Client: The target is a nitroreductase family deazaflavin-dependent oxidoreductase from Anaerolineae.

Target sequence: MMNQIRYFNKRFLNKLLRKLVYLPFGPFALVKHLGRKSGKAYETPIMAFPIQGGFLIALTYGPQVDWYQNVKAAGHCELVWHNKPFVVSQLEAVEPAAAVPLFPQPQRTILKSMGLVHDFVKMSTA

Starting nanobody, numbered sequentially rather than by an antibody scheme: QVQLQESGGGLVQAGGSLRLSCAASGNIASFFAMGWYRQAPGKEREFVAAIYRNGKTNYADSVKGRFTISRDNAKNTVYLQMNSLKPEDTAVYYCASNSQSYWGQGTQVTVSS

This is the structural model for those sequences.
Amino acid sequence: MMNQIRYFNKRFLNKLLRKLVYLPFGPFALVKHLGRKSGKAYETPIMAFPIQGGFLIALTYGPQVDWYQNVKAAGHCELVWHNKPFVVSQLEAVEPAAAVPLFPQPQRTILKSMGLVHDFVKMSTA
Amino acid sequence: QVQLQESGGGLVQAGGSLRLSCAASGNIASFFAMGWYRQAPGKEREFVAAIYRNGKTNYADSVKGRFTISRDNAKNTVYLQMNSLKPEDTAVYYCASNSQSYWGQGTQVTVSS
Repeated sequence: MMNQIRYFNKRFLNKLLRKLVYLPFGPFALVKHLGRKSGKAYETPIMAFPIQGGFLIALTYGPQVDWYQNVKAAGHCELVWHNKPFVVSQLEAVEPAAAVPLFPQPQRTILKSMGLVHDFVKMSTA
Repeated sequence: QVQLQESGGGLVQAGGSLRLSCAASGNIASFFAMGWYRQAPGKEREFVAAIYRNGKTNYADSVKGRFTISRDNAKNTVYLQMNSLKPEDTAVYYCASNSQSYWGQGTQVTVSS
């Protein structure tokens, strides 16, 4: 019984998180990319912060995640941020010392307190 | 909504060449990627090649060195040049944009031994 209750809560939270990427506000975006071996289309939720000329991304699971490897191999992706599509024309790694100050408070303090200050990418939009 | 139409398939002897075309009704330069896929009878559709907006290309291992994907943005057309064809290349070839929500009818390529 308790396991079923926890299972329902996990499913509800997962359904809620998938809906959060379609909100016209908040930190979530959807990166659309192609598998570098399979050619299959994928959509992956990420957190994106708008900056001049594009978006700043914290790679919370590091740079070895499949979506980033696919996007880096292609040099391109589509980013849907607040229900608006953007074509990402360039990606470049950003040093933490340059990236962390670009986040507003309280996000900057949250990143530091969680130790999420190691891997950042700038997505330049066309 | 973009409509895609493949052409250029046919029957060819092993070692021969074919050039496939994919005409798009919309502006292909607006997509981050366009690609070719193929499906042999009784098999799942598989990736062949992709061309990205920045001009980079990506190929399945089975076709590297033999196939070349290209595009002409002025004609809204993507091409697949297929050289040194083998019987295992026999399939229906499909063009798709990065969304892969829409596929053309496909064009049959048959390679005889």

Consultant: Every structure and outcome here is computed, with no lab measurement behind it.

Client: Binder Tyr52, in CDR2, rests against target Leu34 and Ala74. Is binding gained or reduced with Tyr52 to Ser?

Consultant: Reduced, by prediction, and the mutant finds no reliable pose. Serine is probably too small to cover those nonpolar side chains. The starting design remains the current lead.

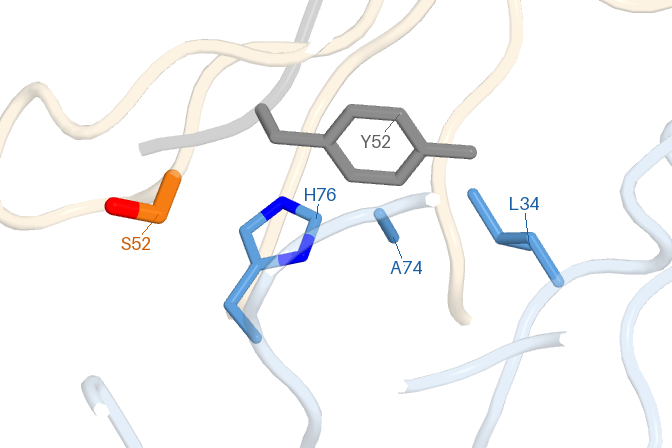
Tyr52 to Ser beside target Leu34, Ala74 and His76, with the old side chain gray, the new one orange and target residues blue. These views use one predicted model apiece and draw its polar contacts as dashes; some don't hold up in repeat predictions, and the text doesn't count them.

Client: Binder Ala29, in CDR1, has no steady contact. In CDR3, Asn98 grazes target Leu34, Ala41 and Glu78, while Gln100 hydrogen-bonds to the Gly39 backbone and leans on Ala41. Do Ala29 to Leu, Asn98 to Ser and Gln100 to His together strengthen the hold?

Consultant: No, predicted binding gets weaker, and the pose is uncertain. Losing glutamine's hydrogen bond could contribute, but the mutations' effects can't be separated.

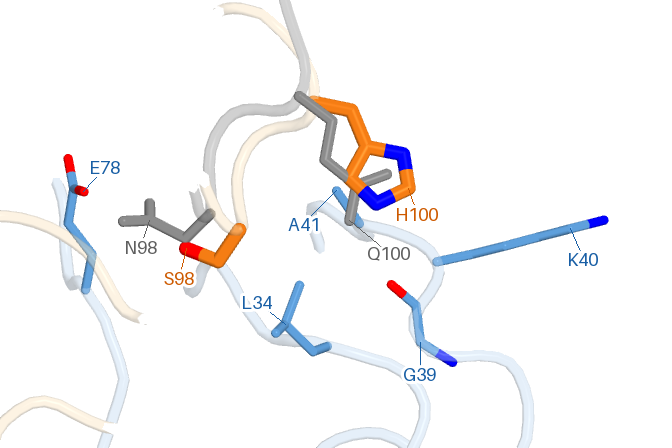
Gln100 to His and Asn98 to Ser on the earlier pose, near target Gly39, Ala41 and Glu78.

Client: True or false: Gln100 to Ile alone, at that contact with target Gly39 and Ala41, weakens binding.

Consultant: True, it is predicted to be weaker, with no dependable pose. Isoleucine's side chain cannot hydrogen-bond, which likely matters beside an exposed backbone.

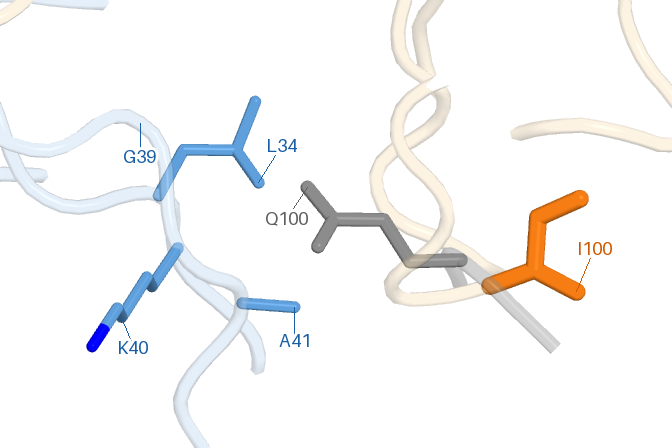
Gln100 to Ile near target Gly39, Lys40 and Ala41.

Client: Binder Ala33, in CDR1, only brushes target Leu34. Is Ala33 to Ile an upgrade over the current lead?

Consultant: No, it's a predicted downgrade, and the placement is unclear. A branched side chain may crowd this spot, though so faint a contact explains little.

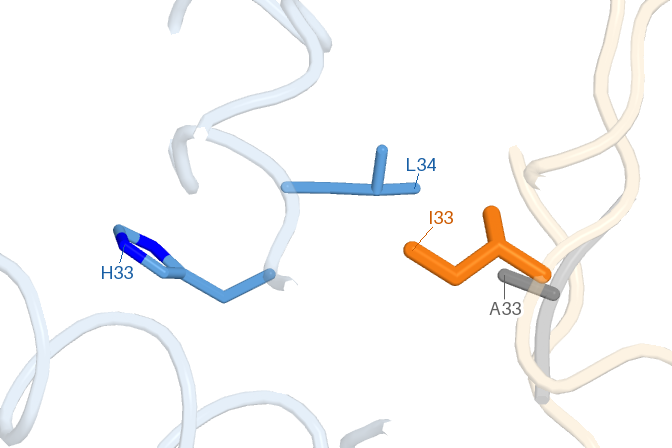
Ala33 to Ile on the earlier pose, near target His33 and Leu34.

Client: In CDR2, Tyr52 covers target Leu34 and Ala74, Asn54 hydrogen-bonds to the Ala74 backbone and His76, and Asn58 to the Arg36 backbone. Is binding gained or reduced with Tyr52 to Val, Asn54 to Lys and Asn58 to Asp?

Consultant: Reduced in the prediction, with no settled pose. Packing and hydrogen bonding may both suffer, so no single mutation takes the blame.

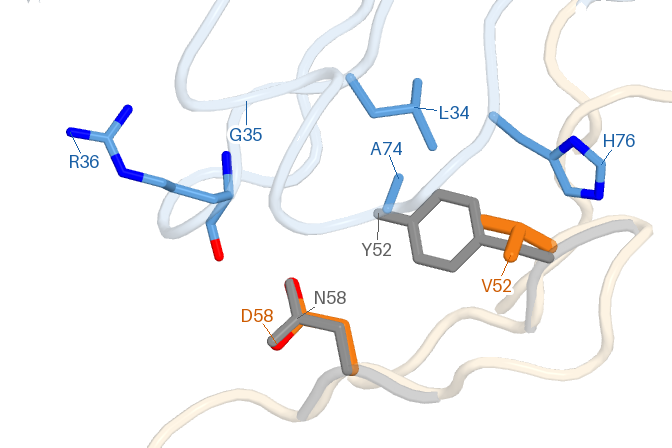
Asn58 to Asp and Tyr52 to Val on the earlier pose, near target Leu34, Arg36 and Ala74.

Client: Binder Arg53, also in CDR2, lies against target His76 and Val87. Does Arg53 to Pro strengthen the hold?

Consultant: No, modelled binding weakens and no clear pose emerges. Proline lacks arginine's reach and may also distort the loop.

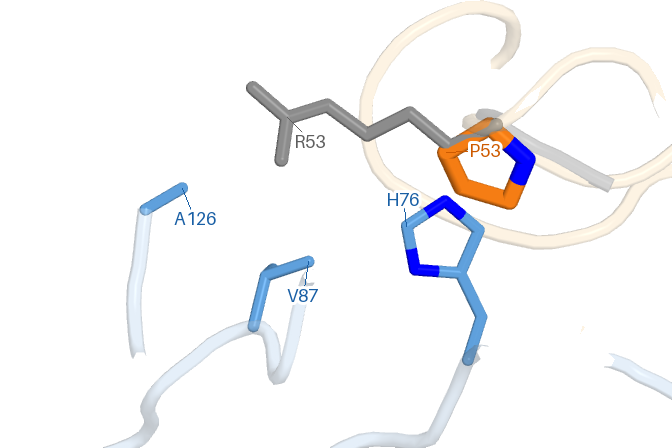
Arg53 to Pro on the earlier pose, near target His76 and Val87.

Client: True or false: Arg53 to Thr, facing the same target pair, makes a weaker binder.

Consultant: True, as predicted, again without a trustworthy pose. Threonine restricts the backbone much less than proline, so lost length or charge seems the likelier shared cause.

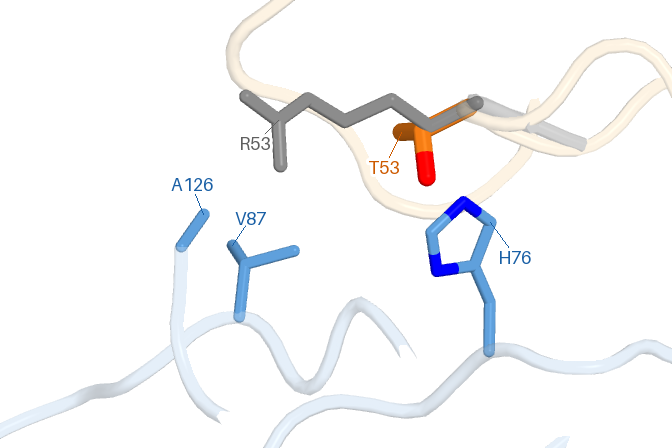
Arg53 to Thr on the earlier pose, near target His76 and Val87.

Client: Binder Phe32, in CDR1, lies across target Lys32, His33, Leu34, His76, Cys77 and Glu78. In CDR2, Ala50 skims target Leu34, and Tyr52 meets Leu34 and Ala74. Is Phe32 to Leu with Ala50 to Ile and Tyr52 to Phe an upgrade?

Consultant: No, it's a computed downgrade with an unresolved pose. All three replacements are hydrophobic, which suggests that shape matters as well as greasiness.

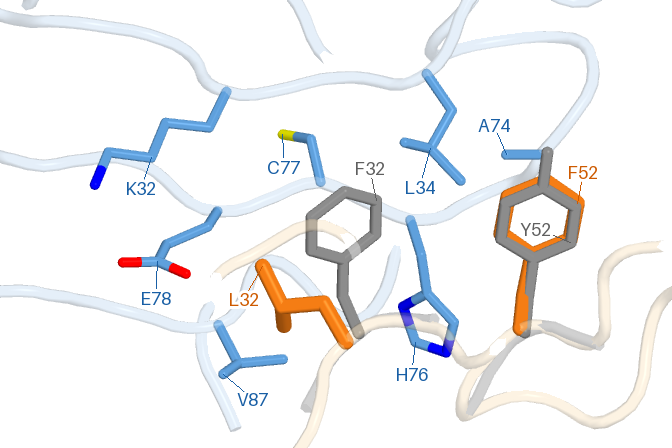
Phe32 to Leu and Tyr52 to Phe on the earlier pose, near target Lys32, Leu34, Ala74 and Glu78.

Client: Binder Phe32 spans those target strands, Lys56 in CDR2 touches target Ala74, and Gln100 bonds to target Gly39. Is binding gained or reduced with Phe32 to Ser, Lys56 to Tyr and Gln100 to Ile?

Consultant: Reduced, the prediction says, with no firm placement. Ile100 is already unfavorable alone, and removing the ring at 32 plausibly costs packing too.

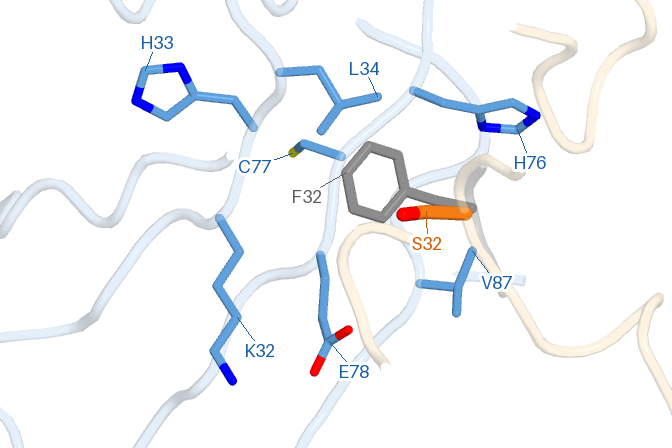
Phe32 to Ser on the earlier pose, near target Lys32, Leu34, His76 and Glu78.

Client: Binder Asn98 sits lightly against target Leu34, Ala41 and Glu78. Does Asn98 to Asp strengthen the hold?

Consultant: No, binding is expected to weaken, and the pose is doubtful. Aspartate is nearly the same shape, so its negative charge near Glu78 is the likely trouble.

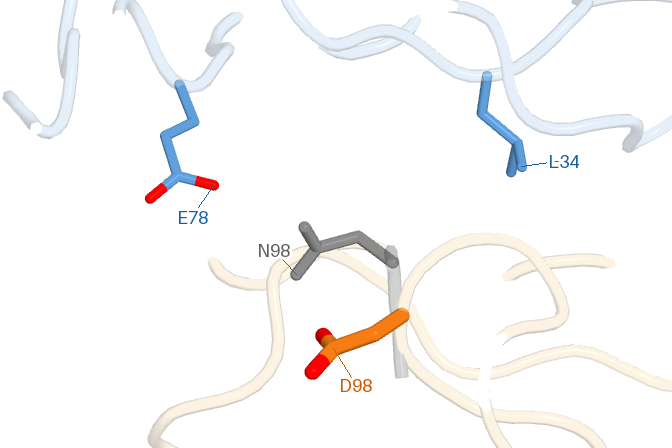
Asn98 to Asp near target Leu34 and Glu78.

Client: True or false: Arg53 to His, where the arginine rests on target His76 and Val87, weakens binding.

Consultant: True, the mutant is predicted to be weaker and has no convincing pose. Like proline and threonine, histidine is shorter and mostly uncharged, so the position seems to favor a long, positive side chain.

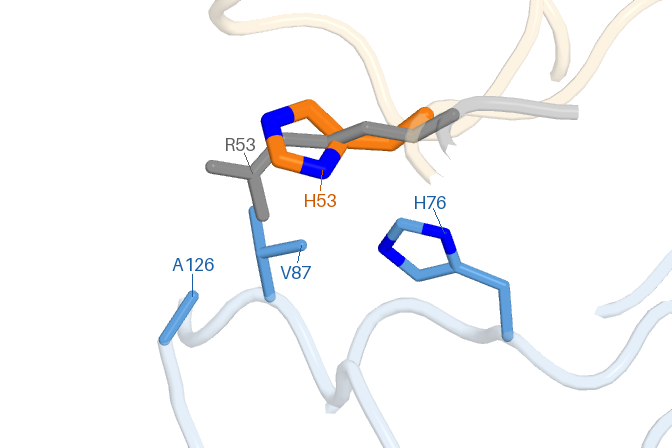
Arg53 to His near target His76 and Val87.

Client: Take binder Tyr52 on target Leu34 and Ala74, Asn54 bonded to Ala74 and His76, and Asn58 bonded to Arg36. Is Tyr52 to Met with Asn54 to Tyr and Asn58 to Ser an upgrade?

Consultant: Yes, a large predicted upgrade, and all three carry forward into the current lead. The binder shifts its pose. Met52 nestles against target Leu34 and His76, Tyr54 and Ser58 both hydrogen-bond to His76, and the Tyr54 ring also covers Cys77, Glu78 and Val87.

Binder Arg53 now forms a salt bridge with target Glu78, though it also nears the like-charged Lys32. Binder Phe32 picks up target Ala41 but leaves Leu34 and Cys77, and framework Tyr37 loses its packing against target Gly39. Gathering CDR2 around His76 probably drives the gain, but the credit belongs to the set.

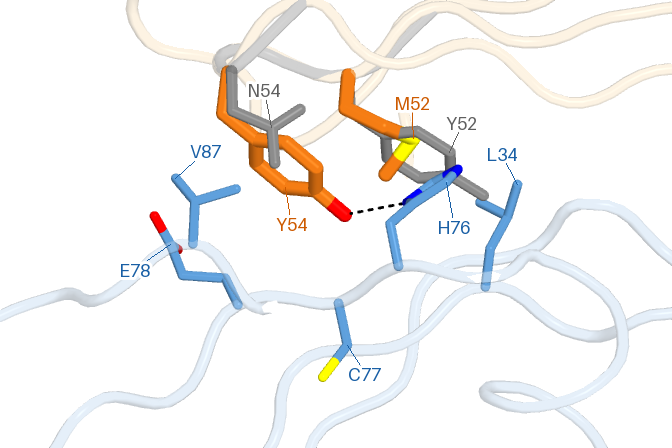
Asn54 to Tyr and Tyr52 to Met near target Leu34, His76, Glu78 and Val87, with the old binder laid onto the new pose.

Client: Binder Tyr54, Ser58 and the backbone of Thr57 all hydrogen-bond to target His76 now. Is binding gained or reduced with Tyr54 to Gly, Thr57 to Val and Ser58 to Gly?

Consultant: Sharply reduced by prediction, with no reliable pose. The glycines remove a ring and hydroxyls from around His76, and may loosen the loop as well.

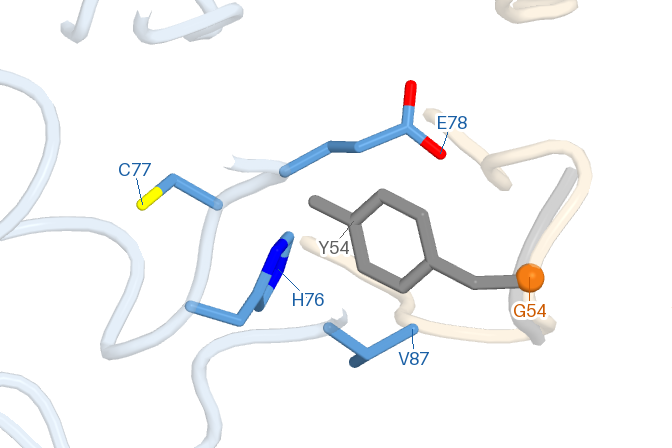
Tyr54 to Gly on the earlier pose, near target His76, Cys77, Glu78 and Val87.

Client: In the current lead, binder Phe32 contacts target Lys32, His33, Ala41 and Glu78. Does Phe32 to Leu alone strengthen the hold?

Consultant: No, modelled binding gets much weaker. Leucine keeps target Lys32 and Glu78 but misses His33 and Ala41, and binder Thr57 loses its backbone bond to target His76. A broad, flat ring seems to bridge this surface and steady the rest.

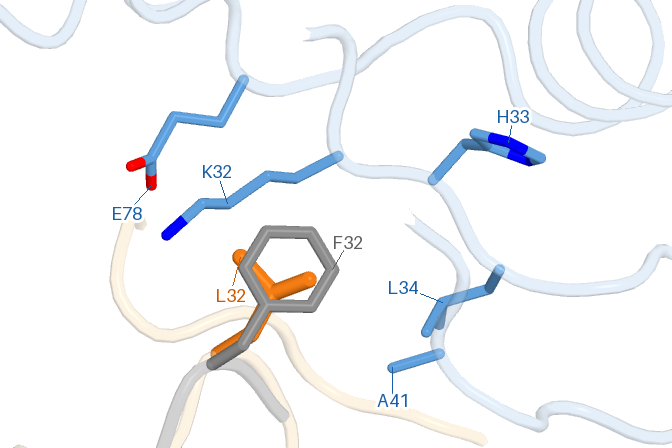
Phe32 to Leu near target Lys32, His33, Ala41 and Glu78.

Client: Binder Phe32 covers that patch, Ser58 bonds to target His76, and Gln100 now bonds to the target Ser38 backbone and touches Lys40. True or false: Phe32 to Gln, Ser58 to Thr and Gln100 to Arg together weaken binding.

Consultant: True, and the predicted loss is large, leaving no clear pose. Losing the ring could be enough, and arginine may also repel target Lys40.

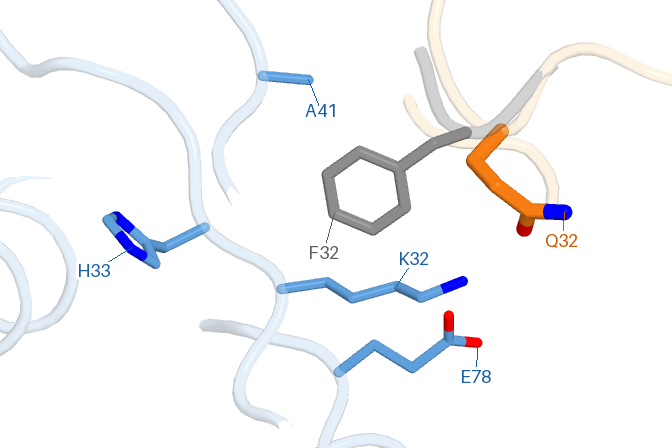
Phe32 to Gln on the earlier pose, near target Lys32, His33, Ala41 and Glu78.

Client: Binder Met52 touches target Leu34 and His76, Tyr54 stretches from His76 to Val87, and Gln100 meets Ser38 and Lys40. Is Met52 to Tyr with Tyr54 to Asn and Gln100 to His an upgrade?

Consultant: No, it's a steep computed downgrade with an uncertain pose. Restoring the starting residues at 52 and 54 probably undoes the fit around His76, though His100 may contribute.

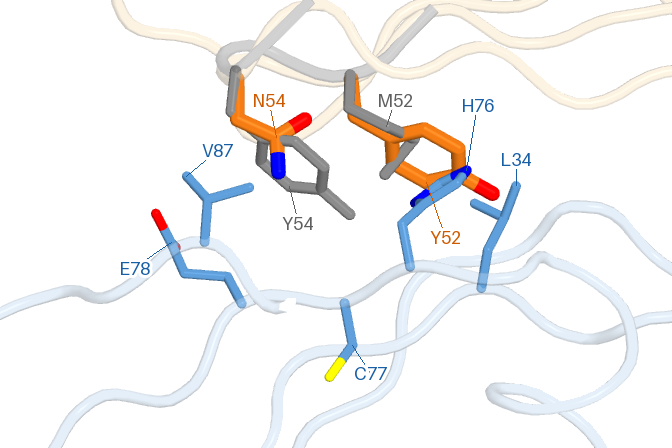
Tyr54 to Asn and Met52 to Tyr on the earlier pose, near target Leu34, His76, Glu78 and Val87.

Client: Binder Met52, Tyr54 and Ser58 all meet target His76. Is binding gained or reduced with Met52 to Gln, Tyr54 to Met and Ser58 to Ala?

Consultant: Greatly reduced in the prediction, with no settled pose. Both hydroxyls that bond to His76 disappear, and a polar amide may suit target Leu34 poorly.

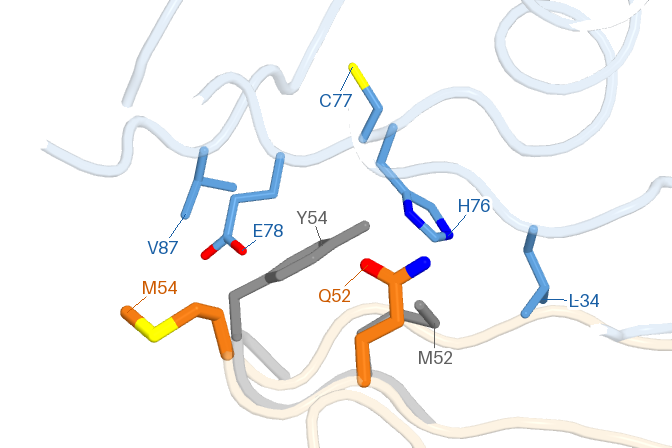
Tyr54 to Met and Met52 to Gln on the earlier pose, near target Leu34, His76 and Val87.

Client: Binder Asn98 now touches target Ala41 and shares a backbone-to-backbone hydrogen bond with it. Does Asn98 to Ser alone strengthen the hold?

Consultant: Yes, it strengthens predicted binding, and Ser98 joins the current lead. The backbone bond stays while the packing goes, so the contacts don't explain the gain. A smaller neutral side chain may simply fit more easily. This mutation also appears in an earlier losing trio, which shows how little a group reveals about each member.

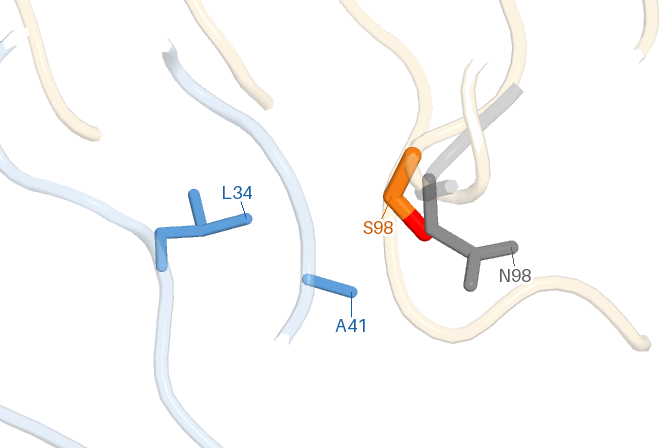
Asn98 to Ser near target Leu34 and Ala41.

Client: Binder Tyr54 bonds to target His76 and lies over it, Cys77, Glu78 and Val87. True or false: Tyr54 to Asn alone weakens binding.

Consultant: True, it is predicted to be far weaker, with no dependable pose. This isolates Tyr54 as important to the current lead. Asparagine can hydrogen-bond, but probably lacks the necessary reach and surface.

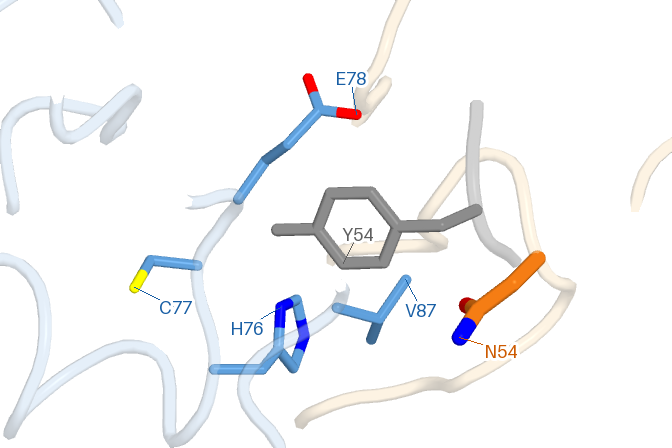
Tyr54 to Asn near target His76, Cys77, Glu78 and Val87.

Client: Which design is best overall?

Consultant: The one carrying Tyr52 to Met, Asn54 to Tyr, Asn58 to Ser and Asn98 to Ser. Its predicted binding is far better than the start's, though confidence in the interface is only moderate.

Final sequence: QVQLQESGGGLVQAGGSLRLSCAASGNIASFFAMGWYRQAPGKEREFVAAIMRYGKTSYADSVKGRFTISRDNAKNTVYLQMNSLKPEDTAVYYCASSSQSYWGQGTQVTVSS

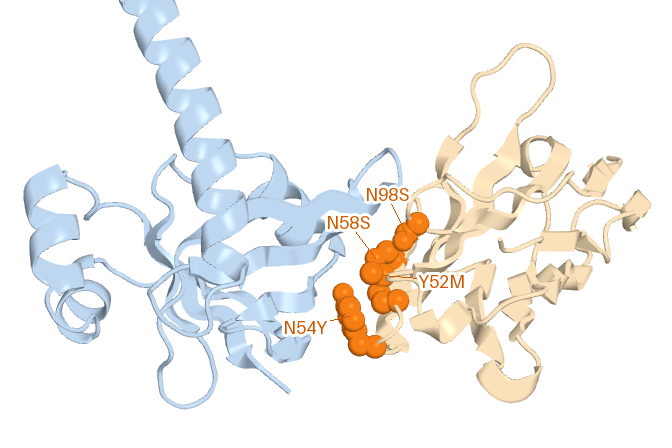
The whole final complex, with the target pale blue, the binder pale orange and side chains that differ from the start as orange spheres.

Client: What does this target want from a binder?

Consultant: The predictions favor surrounding target His76 with CDR2: tyrosine at 54 for packing and a hydrogen bond, flexible, nonpolar methionine at 52, and hydrogen bonds from Ser58 and the Thr57 backbone. Met52 and Ser58 are supported only as part of a group. They also favor phenylalanine at binder position 32 across target Lys32, His33, Ala41 and Glu78, and arginine at 53 to pair with Glu78.

Along the target stretch from Ser38 to Ala41, they favor backbone hydrogen bonds from binder Tyr37, a small, neutral Ser98 and a polar Gln100, with framework Phe47 packed alongside. They disfavor giving up the rings at 32 and 54 and, judging from the starting pose, shortening Arg53, adding bulk at 33, or placing a negative charge at 98 or isoleucine at 100.